# Fitting a minibinder to an Imm26 family immunity protein

Target, an Imm26 family immunity protein from Gammaproteobacteria: MSMSRTIVKPGDVYSVPLEDGRYSYAQALESPEFAFFDVATETELTAEEAISHPLMFRIWVHKSSLKTWNKLGKVPISEQLSKQVPRFKQNALNGKLSIYINGQETPASLDEVRGLECAAVWEGSHILSRIRDHLAGQENLWVSSMQPKQKG

Starting minibinder, 68 residues: MSKKKEKLIEELAELLDEIENKYLGEENPELSQIVRQLRFYTIKPQSEKELKELIKFAKKIKKYLEKQ

Predicted starting complex, target first:
């Protein structure tokens, strides 16, 4: 048996060890996107139980992050989560903003991108930090660093 | 996708992995932000010209970090 070689398929649900004795949960969407659910438990939930909780956030995940995650099963992706969501991009050199959705990139203002997730790929330790801060009702350093910025 | 474009994407991804693994972004949130955003282009790649510019940029970051 080889549990470490499972390929990620849309609908796969994972427990995400938080390294504090709790688990949170994620469902694979269209690669490499995952939905994270607003729940943490000391004992692993079933896949169906995990995805019944409200959405915490949806992000693109670097493949190395899954090294510590455990596959729970596969559950159909909800209609809401099957839809593409807008994200913003900000050019690191000139500060220009755009909205990215459905493979399309459109120039945008700061007001138009306010509240959108950044078009960025997250890795494991930063994901865990974000989850723990959210559950504690605290601001997350990595999320704060990714906010759209006014031109200098 | 052309073989040349695929090779550029692999080169960019490798550079970003090296930067992250060697210089741990937890101590530098601005650098971590940049790396996360650049990884977007390994998933939703741009033109060969743009990929070459991004690779050049990533190499400059790596060189700067090697001096610290």
């Amino acid at each position: 048996m080889s549990m470490s070689r499972t390929i990620v398929k849309p609908g796969d649900v994972y427990s995400v060890p938080l390294e504090d004795g709790r688990y949170s949960y994620a469902q694979a969407l269209e690669s490499p996107e995952f939905a994270f659910f607003d729940v943490a438990t000391e004992t692993e939930l079933t896949a169906e139980e995990a995805i019944s909780h409200p959405l915490m956030f949806r992000i693109w995940v670097h493949k190395s992050s899954l090294k510590t995650w455990n596959k729970l099963g596969k559950v159909p992706i909800s209609e809401q989560l099957s839809k593409q969501v807008p994200r913003f991009k900000q050019n690191a050199l000139n500060g220009k903003l755009s909205i990215y959705i459905n493979g399309q990139e459109t120039p945008a203002s700061l007001d138009e991108v306010r509240g959108l997730e950044c078009a960025a790929v997250w890795e494991g330790s930063h994901i865990l930090s974000r989850i723990r801060d959210h559950l504690a009702g605290q601001e997350n350093l990595w999320v704060s660093s990714m906010q759209p910025k006014q031109k200098g | 996708m052309s073989k040349k474009k695929e090779k550029l994407i692999e080169e960019l991804a490798e550079l970003l992995d090296e930067i992250e693994n060697k210089y741990l972004g937890e101590e530098n949130p601005e650098l971590s932000q940049i790396v996360r955003q650049l990884r977007f282009y390994t998933i939703k790649p741009q033109s060969e010209k743009e990929l070459k510019e991004l690779i050049k940029f990533a190499k400059k970051i790596k060189k700067y970090l090697e001096k610290q």

The binder's second helix lies across a site that combines aromatic target residues (Trp60, Tyr100, Trp122, Trp142), nonpolar ones (Pro32, Val121, Met146) and polar or charged ones (His62, Lys89, Glu123).

All structures and binding effects here are inferred by computation, not measured. Each candidate is compared with the parent sequence, the best design so far, and its replacements carry forward only if it improves on that design.

## Helix 2 and the flanking helices

Q: Is binding preserved in the candidate with D17N and I43L?

A: No, predicted binding is greatly reduced. In the parent sequence, Asp17 on helix 1 hydrogen-bonds to target His62, and Ile43 on helix 2 rests against target Pro32 and Val121. The candidate cannot be placed reliably on the target, so its contacts are unknown and neither conservative replacement can be singled out.

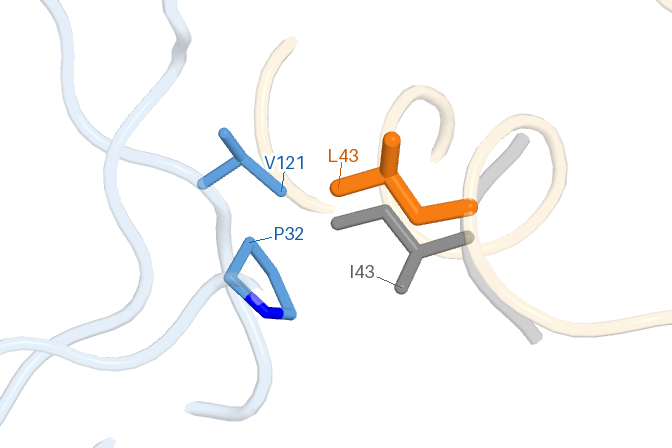
I43L beside target Pro32 and Val121, with the old side chain gray, the new one orange and target residues blue. Each close-up shows one of several predicted models, with close polar atoms joined by dashes; the text counts only contacts that most of the models share.

Q: True or false: R36M with F57L weakens binding.

A: False, predicted binding strengthens, and this becomes the parent sequence. Met36 keeps the arginine's backbone hydrogen bond to target Val121 and lies against Trp122, His126, Trp142 and Met146, giving up a hydrogen bond to His126. This largely nonpolar patch may prefer an uncharged chain, although F57L, which removes a glancing contact between helix 3 and target Leu93, could also contribute.

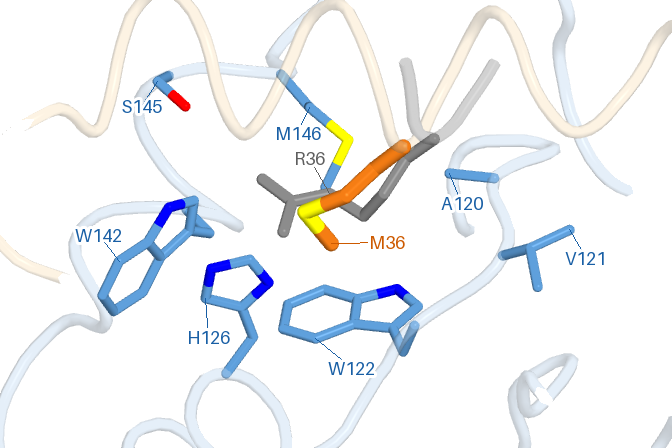
R36M among target Val121, Trp122, His126, Trp142 and Met146.

Q: Do Q37V and E50K compromise binding relative to the parent sequence?

A: Yes, they are predicted to. Binder Gln37 sits against target Cys118 and Met146, whereas the shorter valine only grazes Cys118, Ala119 and Ala120. On helix 3, E50K removes a faint contact with target Asn91. Lost packing is a plausible cause, but the replacements are not separated.

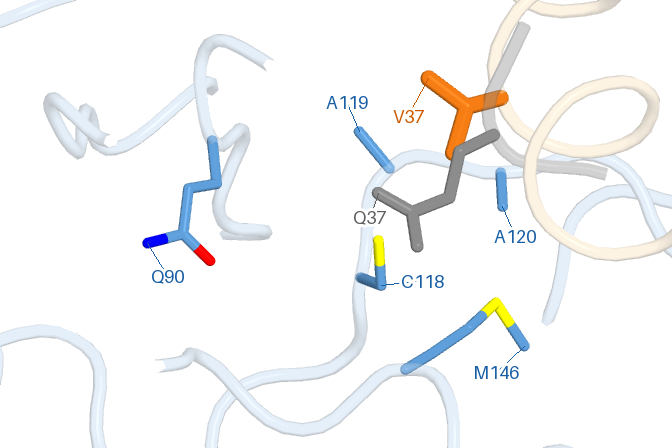
Q37V near target Cys118, Ala119, Ala120 and Met146.

## The edges of the site

Q: Tighter or looser binding after Q46Y?

A: Neither, really, in the prediction. Binder Gln46, in the loop after helix 2, hardly reaches target Lys89 and Glu105. Tyrosine hydrogen-bonds to both, but such bonds may merely replace those made with water.

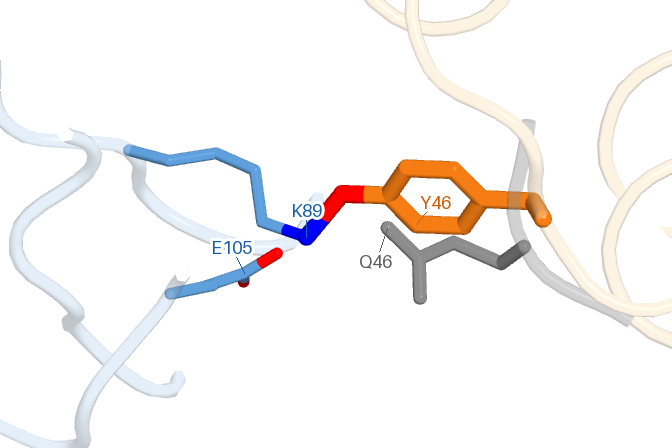
Q46Y with target Lys89 and Glu105.

Q: Is the P29Y candidate worth synthesizing for tighter binding?

A: Probably not; predicted binding looks unchanged. Pro29, early in binder helix 2, contacts target Leu141 and Trp142. Tyrosine, despite its size, settles against Trp142 alone.

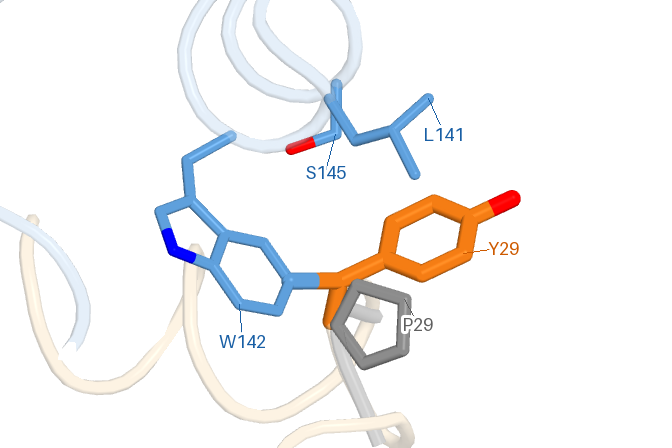
P29Y beside target Leu141, Trp142 and Ser145.

Q: Is binding preserved with E50R?

A: Yes, it is predicted to be essentially preserved. Binder Glu50 only brushes target Asn91, and arginine finds no lasting partner, which may be why reversing the charge matters little.

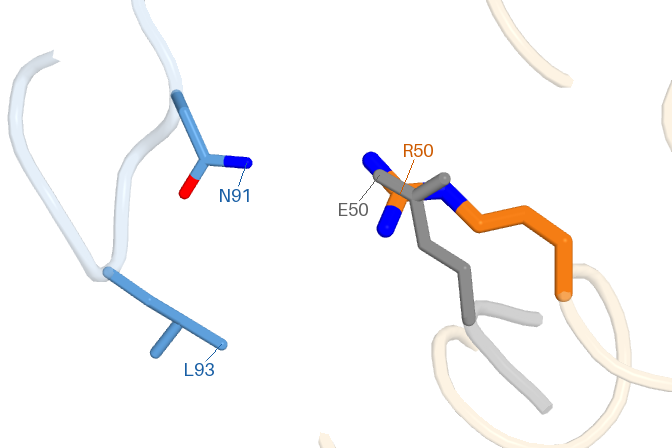
E50R near target Asn91 and Leu93.

Q: True or false: E20G with S32A makes a weaker binder.

A: False; computed binding barely shifts. Glycine removes a helix 1 negative charge beside target Glu123, and Ala32 meets target Trp142 more fully than serine does. However, binder Arg39 loses its hydrogen bond to target His62, so gains and losses may cancel.

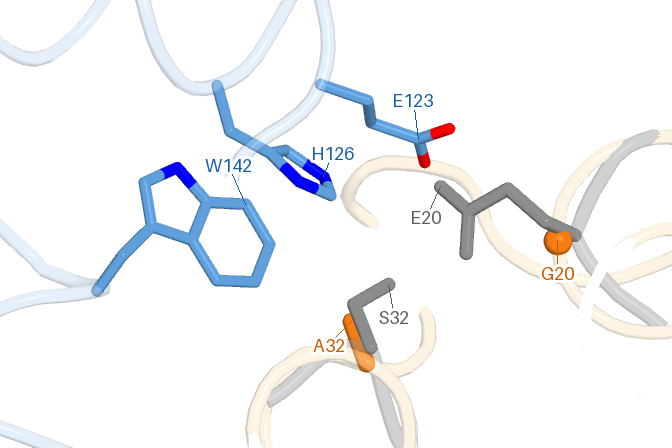
S32A and E20G with target Glu123, His126 and Trp142.

## Along helix 2 and its neighbours

Q: Does F40I compromise binding?

A: No, it matches the parent sequence in the prediction. Like binder Phe40, isoleucine contacts target Trp60, Lys89 and Ala119, though it trades Tyr100 for Ala120. Binder Leu57 also gains contact with target Leu93. An aromatic ring seems dispensable here.

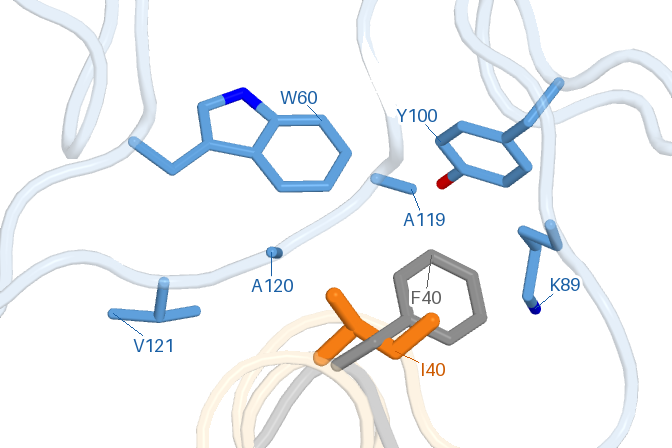
F40I among target Trp60, Lys89, Tyr100, Ala119 and Ala120.

Q: Tighter or looser after L38A and F40Y?

A: Looser, as modelled. Binder Tyr40 keeps phenylalanine's partners, and Ala38 loses only a light touch on target Ala92, so the contacts do not explain the drop. Burying a hydroxyl or removing leucine's support for the binder's fold could each be costly.

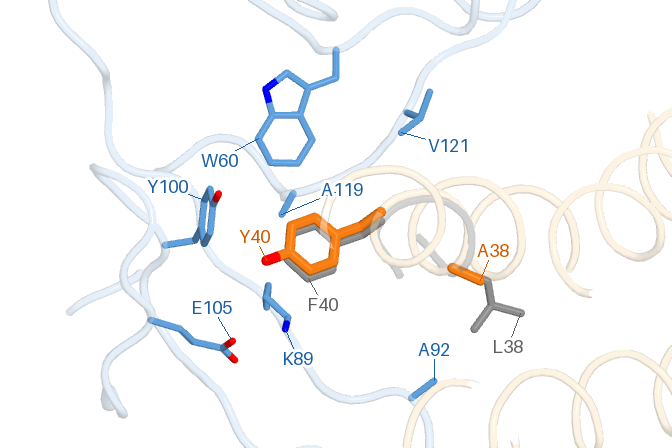
F40Y and L38A with target Trp60, Lys89, Ala92 and Tyr100.

Q: Is the candidate with E20K and Q33G worth making for tighter binding?

A: Likely yes; predicted binding improves, and it becomes the parent sequence. Binder Lys20 turns a repulsion with target Glu123 into a salt bridge. Gly33 gives up most of glutamine's contact with target Ser145 and Met146, while binder Pro29 gains a backbone hydrogen bond to Ser145. Binder Arg39 loses its bond to target His62. Either charge pairing or the room left by glycine could account for the gain.

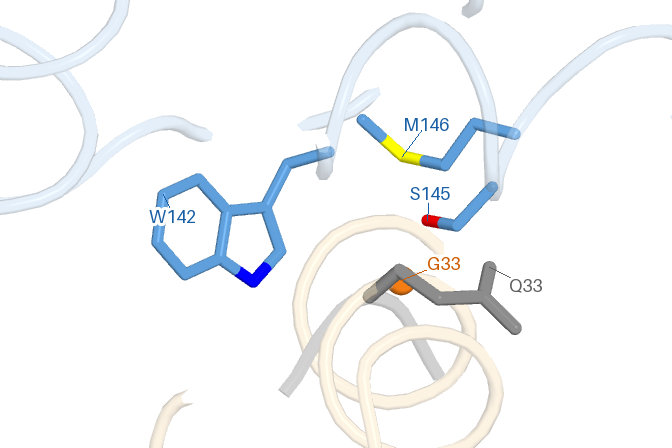
Q33G beside target Trp142, Ser145 and Met146.

Q: Is binding preserved with P29S and M36S?

A: No, it is predicted to fall. Binder Ser29 retains proline's contacts and adds target Trp142. Ser36 makes an extra hydrogen bond to the backbone of target Val121 but no longer lies against Trp122, His126 or Trp142. Leaving those rings probably costs more than the bond returns, though P29S may share the blame.

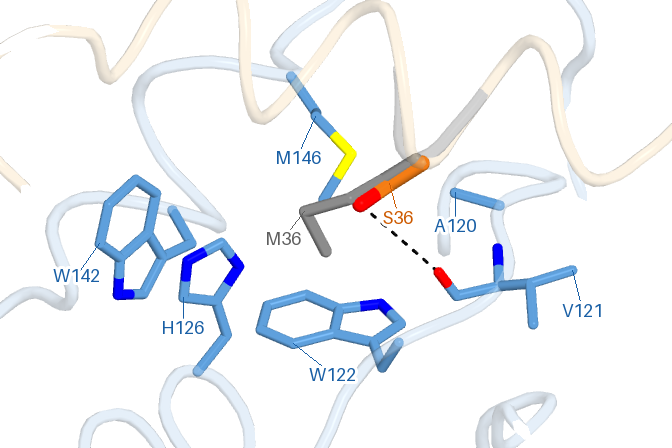
M36S among target Val121, Trp122, His126 and Trp142.

Q: True or false: Q37S weakens binding.

A: True, predicted binding becomes far weaker. Serine merely skims target Cys118, Ala119 and Ala120, losing glutamine's fit against Cys118 and Met146. This lone replacement isolates binder position 37 and, as with valine, suggests that reach matters.

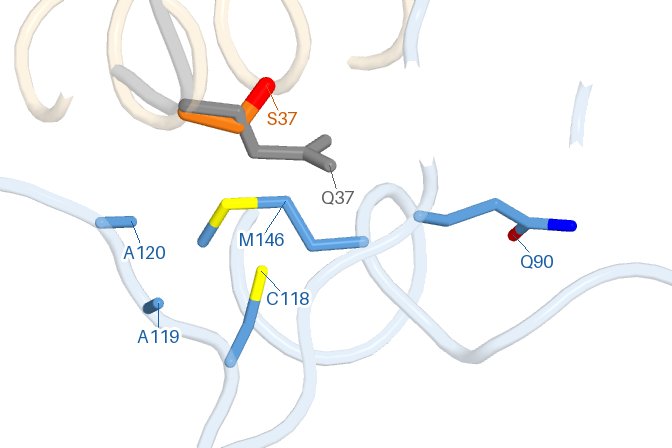
Q37S near target Cys118, Ala119, Ala120 and Met146.

Q: Does Y41D compromise binding?

A: No, computed binding matches that of the parent sequence. Binder Tyr41 leans on target Lys89 and hydrogen-bonds to it; aspartate forms a salt bridge instead. That pairing may offset the lost packing, which includes binder Ile43's contact with target Pro32.

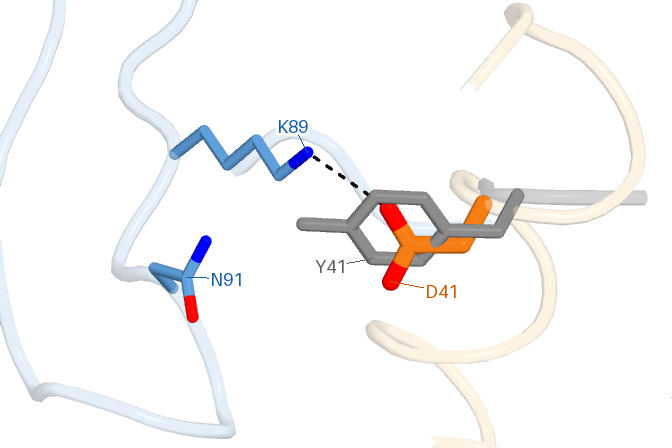
Y41D with target Lys89 and Asn91.

## The binder's loops and nearby helix positions

Q: Tighter or looser after Q46M?

A: Looser, by prediction. Methionine loses glutamine's faint contacts with target Lys89 and Glu105, which hardly explains the decline. This polar neighbourhood may suit side chains that readily hydrogen-bond, as glutamine and tyrosine do.

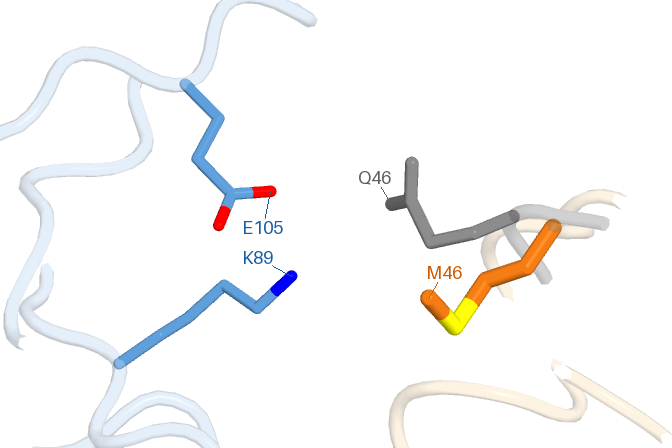
Q46M near target Lys89 and Glu105.

Q: Is the candidate with E30K and R39I worth synthesizing for tighter binding?

A: No, it is expected to bind far worse. Binder Glu30 loses its salt bridge to target Lys149, and Arg39 loses its own to target Glu123. Of arginine's partners, isoleucine keeps Val121 but also leaves His62. A new hydrogen bond from binder Glu26 to target Ser125 apparently cannot make up for the broken charge pairs.

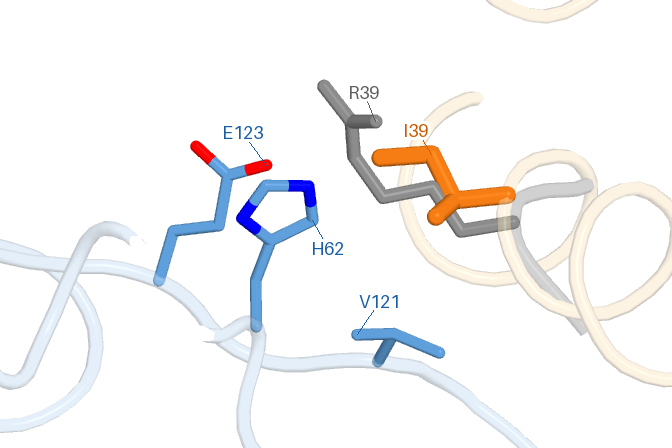
R39I beside target His62, Val121 and Glu123.

Q: Is binding preserved in the K44F candidate?

A: Preserved and improved, according to the prediction, so this becomes the parent sequence. Lys44, just past binder helix 2, lies against target Tyr100; phenylalanine instead meets Pro32 and Trp60, whose rings plausibly suit an aromatic partner. Elsewhere, binder Pro29 and Ser32 gain contact with target Trp142, while binder Arg39 leaves target His62.

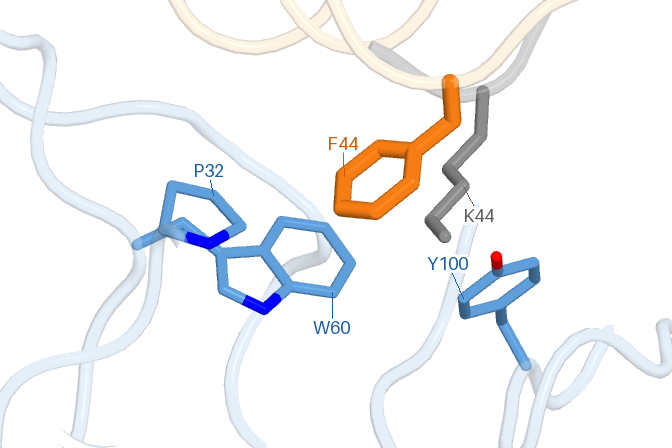
K44F with target Pro32, Trp60 and Tyr100.

Q: True or false: E26Q with R39V makes a weaker binder.

A: True, modelled binding weakens. Valine retains contact with target Val121 but cannot form arginine's salt bridge to Glu123. In the binder loop, Gln26 loses marginal contacts with target Leu141 and Trp142. Binder Pro29 and Leu54 also part from target Trp142 and Leu93, respectively. The salt bridge again looks valuable, although Arg39 is not replaced alone.

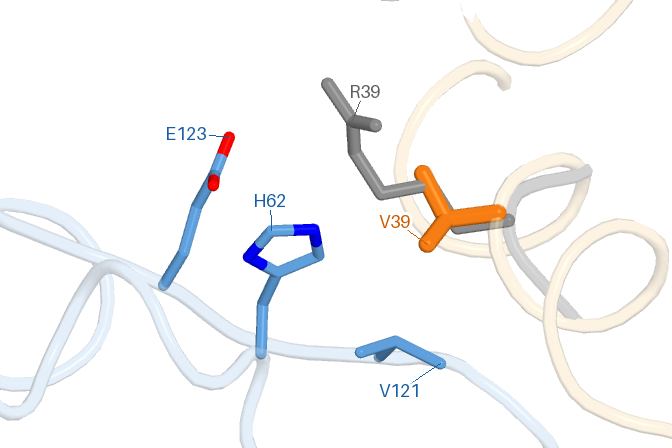
R39V beside target His62, Val121 and Glu123.

## Helix 3 and the middle of helix 2

Q: Do K52R and Y64E compromise binding?

A: No, predicted binding stays about level. Neither helix 3 position holds a contact with the target before or after. Binder Met36 gains packing against target Val121, while binder Pro29 and Ser32 lose theirs against target Trp142.

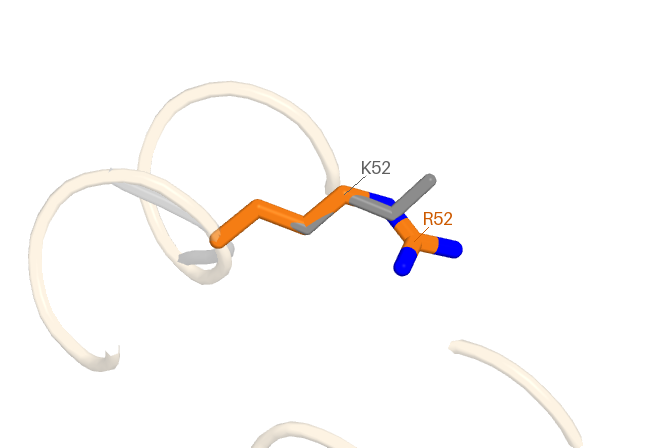
K52R, with no target residue close enough to be drawn.

Q: Tighter or looser after Q37Y and F40M?

A: Much looser, the prediction says. Binder Tyr37 keeps target Cys118, adds Lys89 and Gln90, and hydrogen-bonds to the Gln90 backbone, but leaves Met146. Binder Met40 keeps target Trp60 and Lys89 but loses Tyr100. Added contacts from binder Glu30, Met36 and Arg39 do not rescue the candidate. Every replacement of Gln37 forfeits target Met146, suggesting that this fit matters more than bulk, though F40M may contribute.

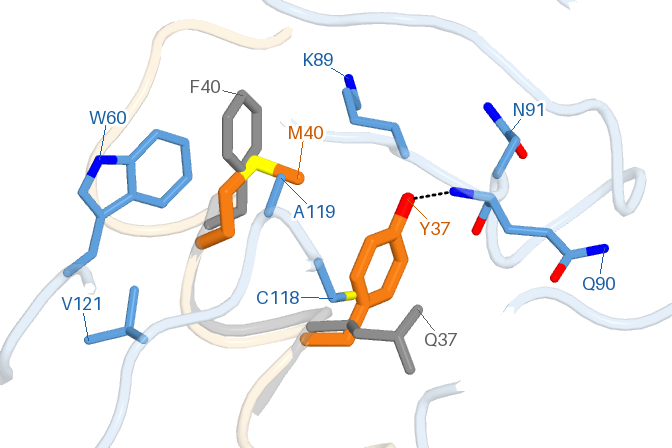
Q37Y and F40M among target Trp60, Lys89, Gln90 and Cys118.

## The whole interface

The best design carries E20K, Q33G, R36M, K44F and F57L, and is predicted to bind far better than the starting minibinder.

Final sequence: MSKKKEKLIEELAELLDEIKNKYLGEENPELSGIVMQLRFYTIFPQSEKELKELIKLAKKIKKYLEKQ

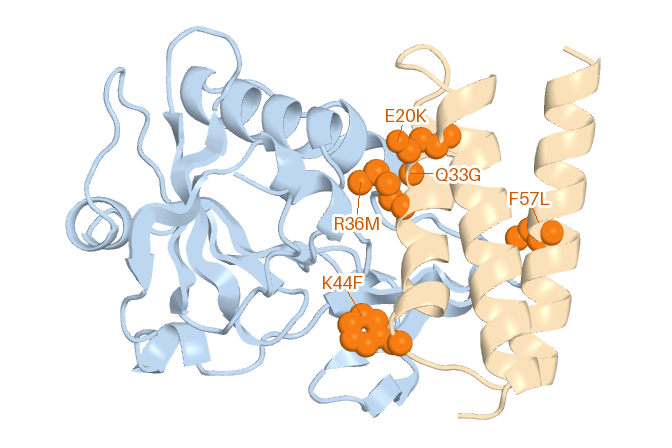
The final complex, with the target pale blue, the binder pale orange and side chains that differ from the start as orange spheres.

The predictions favor a helix 2 that covers the target's nonpolar patches. That means a long nonpolar side chain such as Met36 against target Trp122 and Met146, phenylalanine or isoleucine at position 40 against target Trp60, and Phe44 in the following loop against target Pro32 and Trp60. They also favor Gln37 reaching target Cys118 and Met146. The evidence is most direct for binder Gln37 and Phe44, where single replacements change the outcome.

Around this core, the predictions favor complementary charges: binder Lys20 and Arg39 facing target Glu123, and binder Glu30 facing target Lys149, although these lessons come from paired replacements. Target Lys89 accepts either tyrosine or aspartate at binder position 41.

They disfavor shortening binder residue 37 or placing methionine at 46 and, less directly, serine at 36, a short nonpolar residue at 39, and the combinations D17N with I43L and L38A with F40Y. Extra hydrogen bonds at the rim do not by themselves ensure tighter predicted binding.